Biochemist: The target is a eukaryotic D-aminoacyl-tRNA deacylase: MRAVIQRVTSANVTVNSQKISSISQGLVVFIGINKDDTIMDVDNLVKTIAKLRIFDELKDGEQKRWRQTIKDIQGEILCISQFTLQAKLKKSKPDFHTAAKGPEAKILYTEILNGLQKILGEDKIKDGVFGAMMKVHLVNDGPVTINYDTRL

The starting minibinder is: GRPITITEGPDAVLRLVAELASGPGLFEVIAPPASRKRRQRVTLELMSEFPDDDEDAAEAARIRATIEDVN

Predicted structure:
Amino acid sequence: MRAVIQRVTSANVTVNSQKISSISQGLVVFIGINKDDTIMDVDNLVKTIAKLRIFDELKDGEQKRWRQTIKDIQGEILCISQFTLQAKLKKSKPDFHTAAKGPEAKILYTEILNGLQKILGEDKIKDGVFGAMMKVHLVNDGPVTINYDTRL
Amino acid sequence: GRPITITEGPDAVLRLVAELASGPGLFEVIAPPASRKRRQRVTLELMSEFPDDDEDAAEAARIRATIEDVN
Repeated sequence: MRAVIQRVTSANVTVNSQKISSISQGLVVFIGINKDDTIMDVDNLVKTIAKLRIFDELKDGEQKRWRQTIKDIQGEILCISQFTLQAKLKKSKPDFHTAAKGPEAKILYTEILNGLQKILGEDKIKDGVFGAMMKVHLVNDGPVTINYDTRL
Repeated sequence: GRPITITEGPDAVLRLVAELASGPGLFEVIAPPASRKRRQRVTLELMSEFPDDDEDAAEAARIRATIEDVN
């Protein structure tokens, strides 16, 4: 299971020029589900996201670098399913045979949303539209990009 | 534990686009992210699910990124 995590000051997703969801300060998490992923990969990813200390703390008038988690700042997460994170190159062409198919991918993706909601609160976790062509709009913060793979 | 890669500064937004793309020539960058600004607007056009038709998979995998500095 792959995740690409972007630290943001804000983000939203639109489909057909209609805003589906939005967040303020927090993370955009792009998730690529492998055909061999299980609930153990879900739990690993959820715990990893929740434990990341990539937010500064203001303490005694001083800015402390990367002391706080997404939960500590009461931040929000916008989750986006992105099958291209499971792409491989085969003979200089993209190959997606390791990507989970839509129905199987949706089951584990929903479990990621549920796991994050249990930690951060239901109102803190936002989603796009599974299977739609989306526009993801974000304002990065830093910028900071994190790449993680549960399978390595 | 499992390896985690963290990219900061000017290259981080390019890393985001590169990790989302399926390979060379499957993404477009409309505004080059040469900025040292801490904040940029990024718009990503993407499909969230593997299409039922394998012929459409390459088109569904295309990513467009627009990047603008925020003052």

Structural biologist: Every structure and binding outcome here is predicted, not measured.

Biochemist: In the binder's first strand, Ile6 rests against target Trp66 and Ile146, while Thr7 and nearby Gly9 form backbone hydrogen bonds with target Thr145 and Pro143. Do Ile6Tyr, Thr7Gln and Gly9Met together leave binding intact?

Structural biologist: No, they impair predicted binding, so we keep the starting design. No reliable complex emerges. The larger side chains may disrupt strand pairing, but none can be singled out.

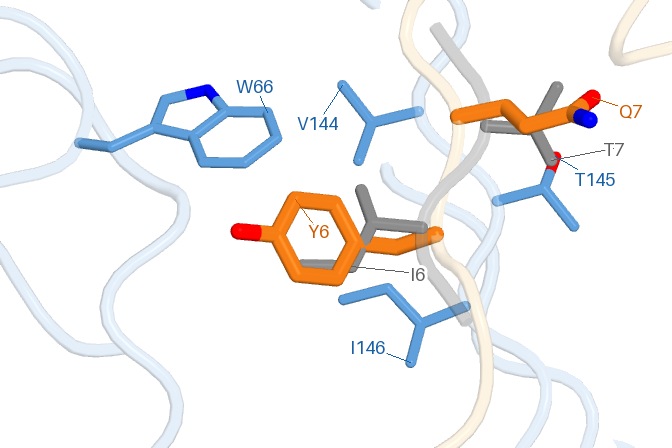
Binder Ile6Tyr and Thr7Gln, with old side chains gray, new ones orange, and target Trp66, Val144, Thr145 and Ile146 blue. Throughout, dashed lines are the polar contacts of just the one model drawn; only those that persist from model to model count as bonds in the text.

Biochemist: Val13, in the binder's first helix, only grazes target Asn140, Pro143 and Thr145. What does Val13Thr do to the strength of the complex?

Structural biologist: It strengthens the modelled complex and is carried forward. Threonine is about valine's size but has a hydroxyl, and it hydrogen-bonds to target Asn140. Giving that amide a polar partner probably explains the gain.

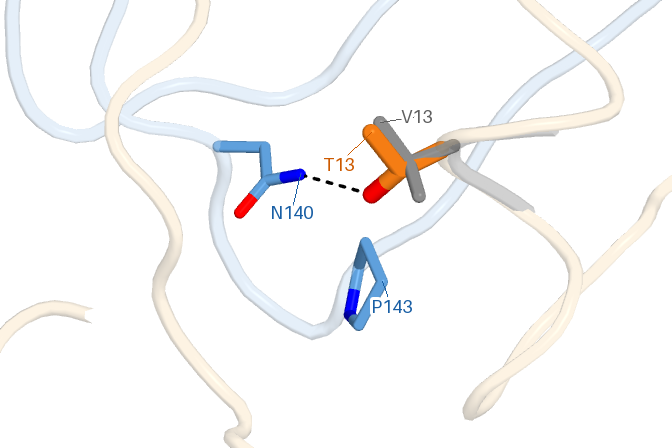
Binder Val13Thr beside target Asn140 and Pro143.

Biochemist: Leu44, in the binder's third strand, lies against target Phe30 and pairs with the backbone of Val136. Does Leu44Arg leave affinity intact?

Structural biologist: No, predicted affinity drops sharply, so leucine stays. The binder can no longer be placed with confidence, probably because a long, charged side chain suits that hydrophobic patch poorly.

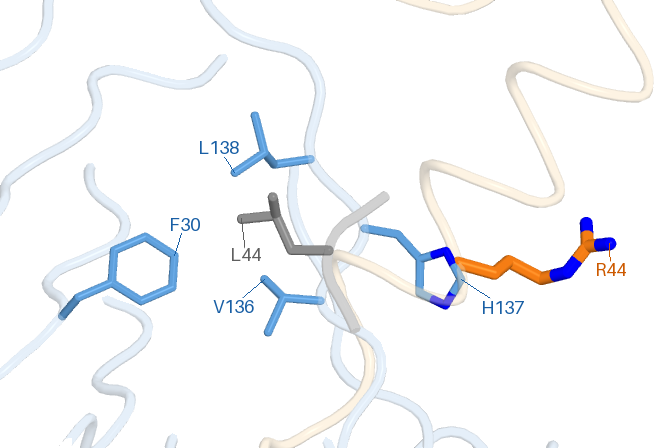
Binder Leu44Arg, laid onto the earlier design's pose, with target Phe30, Val136 and Leu138.

Biochemist: Binder loop residue Phe50 contacts target Phe83 and Phe96, while Asp56, in the binder's second helix, has no steady target partner. True or false: Phe50Leu with Asp56Glu would boost affinity.

Structural biologist: True, computed affinity goes up, and both are kept. Leu50 touches the same rings, binder Ala61 now reaches target Phe83, and Glu56 still has no steady contact. A smaller hydrophobe may let the helix settle closer, though neither substitution is tested alone.

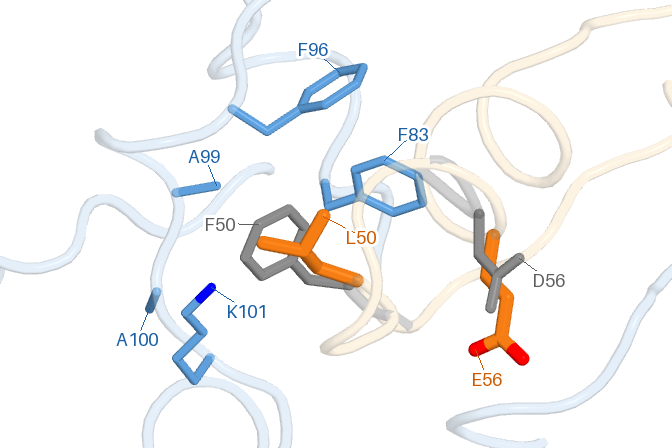
Binder Phe50Leu and Asp56Glu, with target Phe83, Phe96 and Lys101.

Biochemist: Binder Thr7 pairs with target Thr145 through its backbone. Does Thr7Ile leave binding intact?

Structural biologist: No, it is expected to impair binding, and it is set aside. The backbone bond survives. Elsewhere, binder Ala12 loses target Val144, while binder Pro3 meets target Leu152 and binder Glu19 hydrogen-bonds to target Asn147. These mixed shifts don't explain the decline.

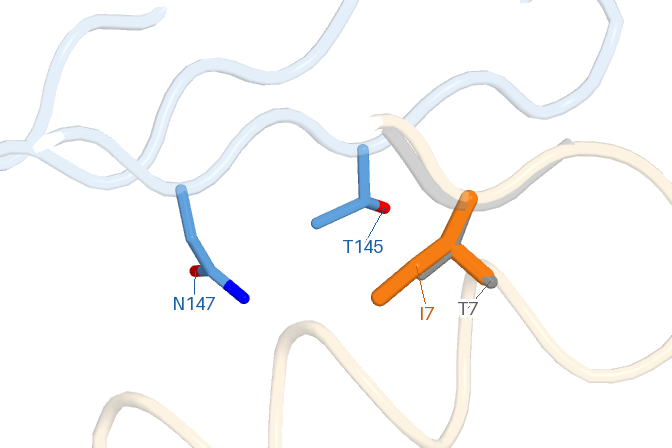
Binder Thr7Ile beside target Thr145 and Asn147.

Biochemist: Gly23, in a binder loop, just brushes target Leu89. What does combining Gly23Leu with Thr7Ile do to the complex?

Structural biologist: It weakens it in the prediction, so neither is adopted. Leu23 reaches target Ala87, Lys88, Leu89 and Pro94, and Ile7 keeps its backbone bond. The added packing apparently fails to offset the cost of Thr7Ile here.

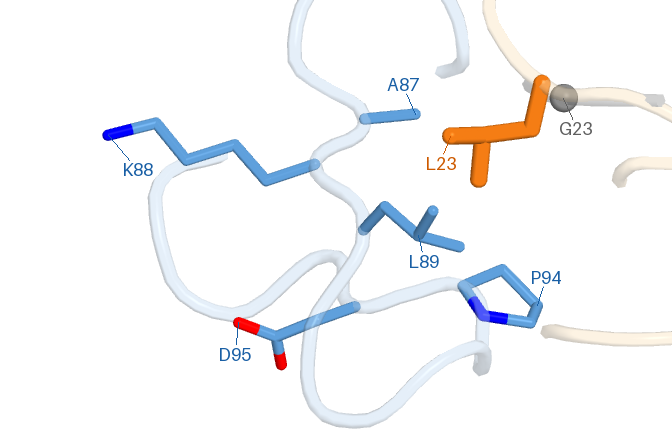
Binder Gly23Leu with target Ala87, Lys88, Leu89, Pro94 and Asp95.

Biochemist: Does Gly23Leu alone, replacing that same lightly engaged glycine, preserve affinity?

Structural biologist: Yes, predicted affinity is about level, and the best design so far is unchanged. Leucine makes the same new contacts, but packing is lost between binder Arg38 and target Gly142, and between binder Leu46 and target Phe30. Gains and losses may cancel.

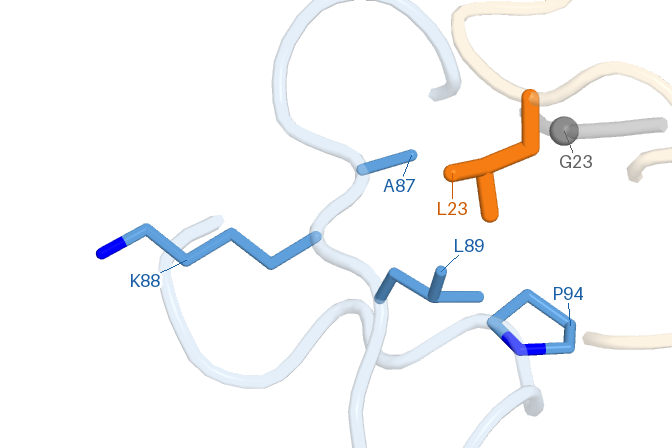
Binder Gly23Leu with target Ala87, Lys88, Leu89 and Pro94.

Biochemist: In the binder, first-helix Leu16 touches target Gln6 and Phe30, third-strand Met47 lies along target Gly131 to Met133, and second-helix Ala58 makes no steady contact. True or false: Leu16Met, Met47Gln and Ala58Leu would raise affinity.

Structural biologist: True, modelled affinity rises, and all three stay. Met16 adds target Val4 and Leu138 to the old contacts, Gln47 retains only target Met133, and Leu58 reaches target Pro94. Binder Arg39 also gains a salt bridge to target Asp141. Flexible methionine and larger leucine may cover the hydrophobic surface better, but the credit belongs to the group.

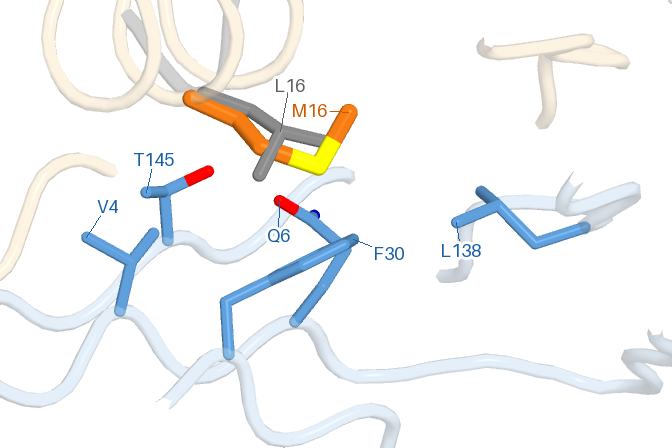
Binder Leu16Met among target Val4, Gln6, Phe30 and Leu138.

Biochemist: Ile4, in the binder's first strand, touches target Tyr148, and binder Gly23 still skims target Leu89. Does Ile4Leu with Gly23Leu leave binding intact?

Structural biologist: Yes, and predicted binding improves, making this the best design so far. Leu4 contacts target Ile146 as well as Tyr148, and Leu23 again covers the target loop around Leu89. Binder Ser22 gains hydrogen bonds to target Arg2 and the Thr84 backbone, though the first helix loses some packing. Gly23Leu was neutral earlier, so the gain may reflect Leu4's different branching or the changed background.

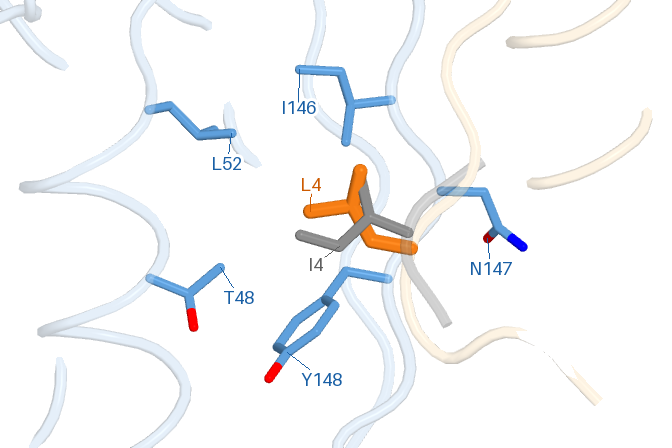
Binder Ile4Leu with target Thr48, Leu52, Ile146 and Tyr148.

Biochemist: Glu19, in the binder's first helix, forms a salt bridge with target Arg2 and touches Asn147. What does Glu19Ala do to the strength of the complex?

Structural biologist: Nothing notable in the prediction, so glutamate remains. Alanine hardly reaches either partner. Perhaps the salt bridge only just repays the cost of stripping water from its charges.

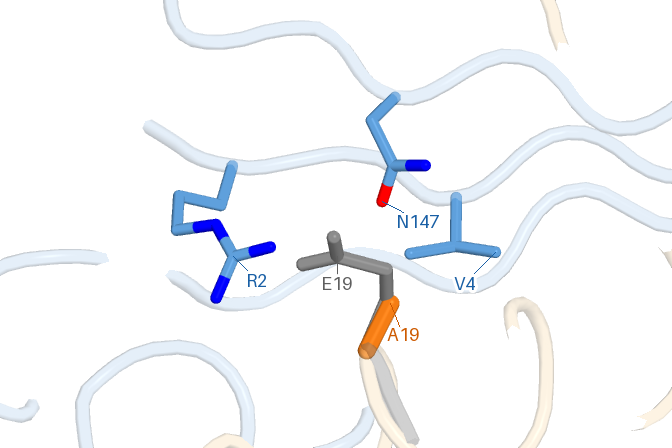
Binder Glu19Ala near target Arg2, Val4 and Asn147.

Biochemist: Take binder Thr7, paired with target Thr145, together with that salt-bridging glutamate. Does affinity survive Thr7Ile plus Glu19Ala?

Structural biologist: Yes, computed affinity is essentially intact, though neither is kept. The salt bridge disappears again, while Ile7 keeps its backbone bond and also leans on target Thr145. The earlier penalty for isoleucine seems to depend on the surrounding sequence.

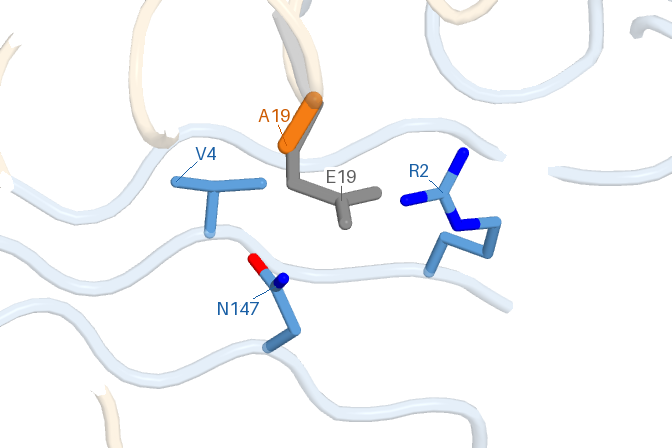
Binder Glu19Ala with target Arg2, Val4 and Asn147.

Biochemist: Ala57, in the binder's second helix, sits against target Phe96. True or false: Ala57Tyr would boost affinity.

Structural biologist: False; predicted affinity goes down, and alanine stays. Tyrosine touches the same ring and gains no new partner. It may be too bulky for a close fit, but the contacts don't settle that.

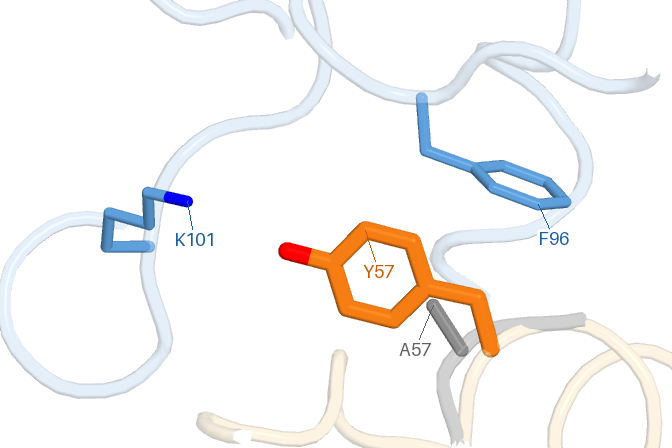
Binder Ala57Tyr near target Phe96 and Lys101.

Biochemist: Ala21, in the binder's first helix, scarcely meets target Thr84 and Ala87, while binder Leu44 engages target Phe30 and Val136. Does a mutant with Ala21Gln and Leu44Gln keep binding intact?

Structural biologist: No, predicted binding is severely impaired, with no trustworthy bound arrangement, and both are dropped. Along with Leu44Arg, this suggests position 44 needs a hydrophobic side chain, although Ala21Gln could contribute.

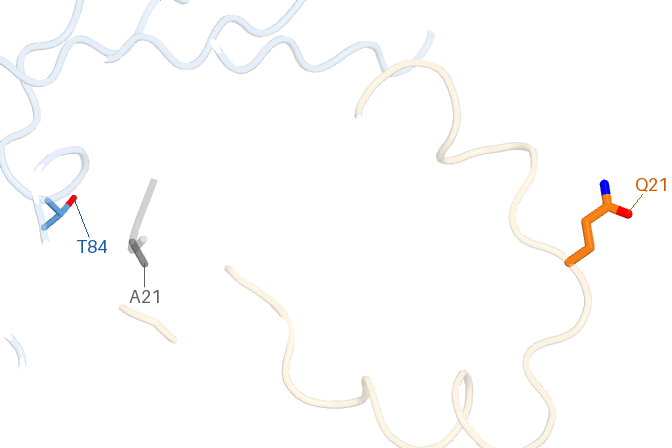
Binder Ala21Gln, laid onto the earlier design's pose, near target Thr84.

Biochemist: Binder Thr7 still pairs with target Thr145, and third-strand Thr43 hydrogen-bonds to target His137. Ile30, in the binder's second strand, and Glu59, in its second helix, lack steady target contacts. What do Thr7Ile, Ile30Lys, Thr43Val and Glu59Arg do to the complex?

Structural biologist: They are predicted to strengthen it, and all four go forward. Val43 trades the hydrogen bond for packing against target Lys135 and His137, Ile7 retains its backbone pairing, and Lys30 and Arg59 remain unengaged. New hydrogen bonds join binder Glu19, Ser22 and Gln47 to target Asn147, Leu85 and Gln82, respectively. Valine suits strands and may fit well here, but its effect isn't isolated.

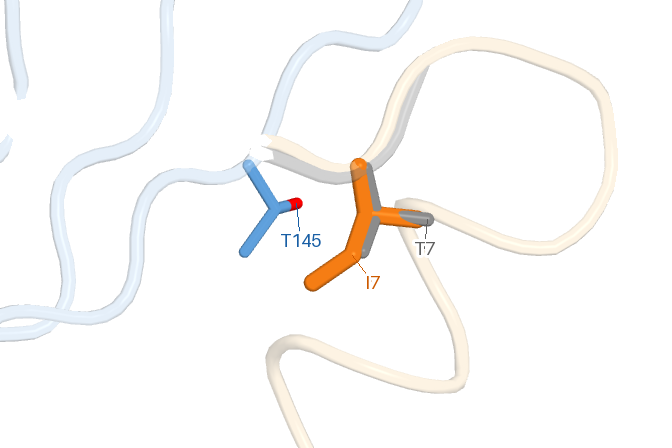
Binder Thr7Ile beside target Thr145.

Biochemist: In the binder's loops, Gly9 bonds to the backbone of target Pro143, Arg38 bonds to that of Gly142 near the like-charged target Arg7, and Leu50 touches target Phe83 and Phe96. Do Gly9Leu, Arg38Glu and Leu50Val leave affinity intact?

Structural biologist: No, computed affinity falls steeply, so none is kept. Leu9 loses the backbone bond, and Val50 keeps target Phe83 but exchanges Phe96 for Lys101. Glu38 retains its backbone bond and removes the like-charge pairing, yet the losses apparently outweigh any benefit. Glycine may allow a backbone shape that larger residues resist.

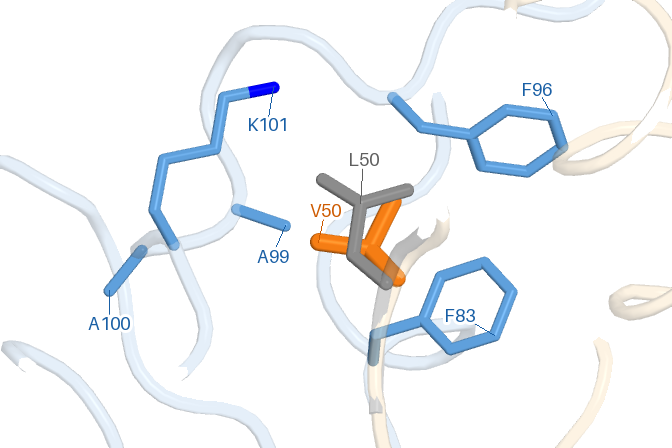
Binder Leu50Val with target Phe83, Phe96 and Lys101.

Biochemist: Binder Leu4 nestles against target Ile146 and Tyr148, while binder Arg38 and third-strand Gln40 make backbone bonds with target Gly142 and Asn140. True or false: Leu4Thr, Arg38Asn and Gln40Tyr would boost affinity.

Structural biologist: False; expected affinity goes far down, and the mutant is discarded. Thr4 bonds to the backbone of target Asn147 but gives up the hydrophobic packing, and contacts around the binder's N-terminus rearrange. Asn38 loses its backbone bond, while Tyr40 stays paired with target Asn140 and touches Pro143. Lost packing and pairing are plausible causes, though their shares are unknown.

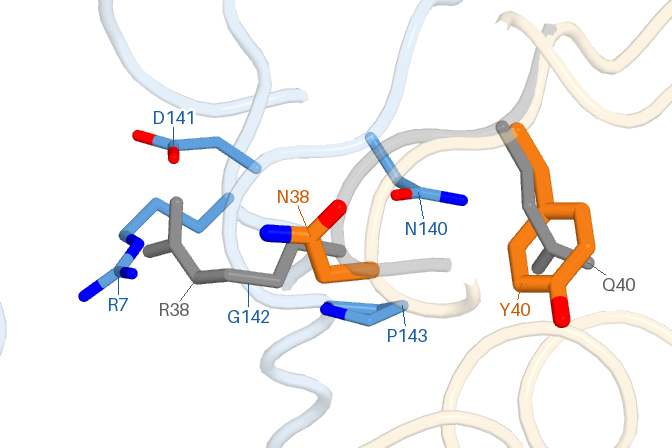
Binder Gln40Tyr and Arg38Asn with target Arg7, Asn140, Gly142 and Pro143.

Biochemist: Which design comes out best overall?

Structural biologist: The one carrying Ile4Leu, Thr7Ile, Val13Thr, Leu16Met, Gly23Leu, Ile30Lys, Thr43Val, Met47Gln, Phe50Leu, Asp56Glu, Ala58Leu and Glu59Arg. Its interface is confidently modelled, and it is predicted to bind far better than the starting design: GRPLTIIEGPDATLRMVAELASLPGLFEVKAPPASRKRRQRVVLELQSELPDDDEEALRAARIRATIEDVN

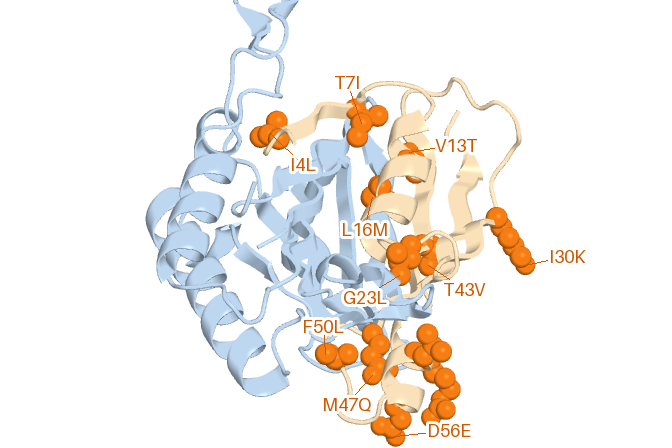
The final complex, with the target pale blue, the binder pale orange and side chains that differ from the start as orange spheres.

Biochemist: So what does this target want from a binder?

Structural biologist: The predictions favor backbone pairing along target Met134 to Asn140 and Pro143 to Asp149, supported by well-sized hydrophobic side chains. That means binder Leu44 against target Phe30, Leu4 and Ile6 around target Ile146, and Leu50 on target Phe83 and Phe96, with a small residue at binder position 57. At position 13, they favor a small polar partner for target Asn140. Binder Met16, Leu23, Val43 and Leu58 add packing, though their benefit appears only in combinations, and the Glu19 salt bridge looks dispensable.

They argue against polar or charged residues at binder position 44 and a bulky ring at 57. More tentatively, since these substitutions came in groups, they also disfavor replacing Gly9, shortening Leu4 or Leu50, and losing the backbone bond at position 38.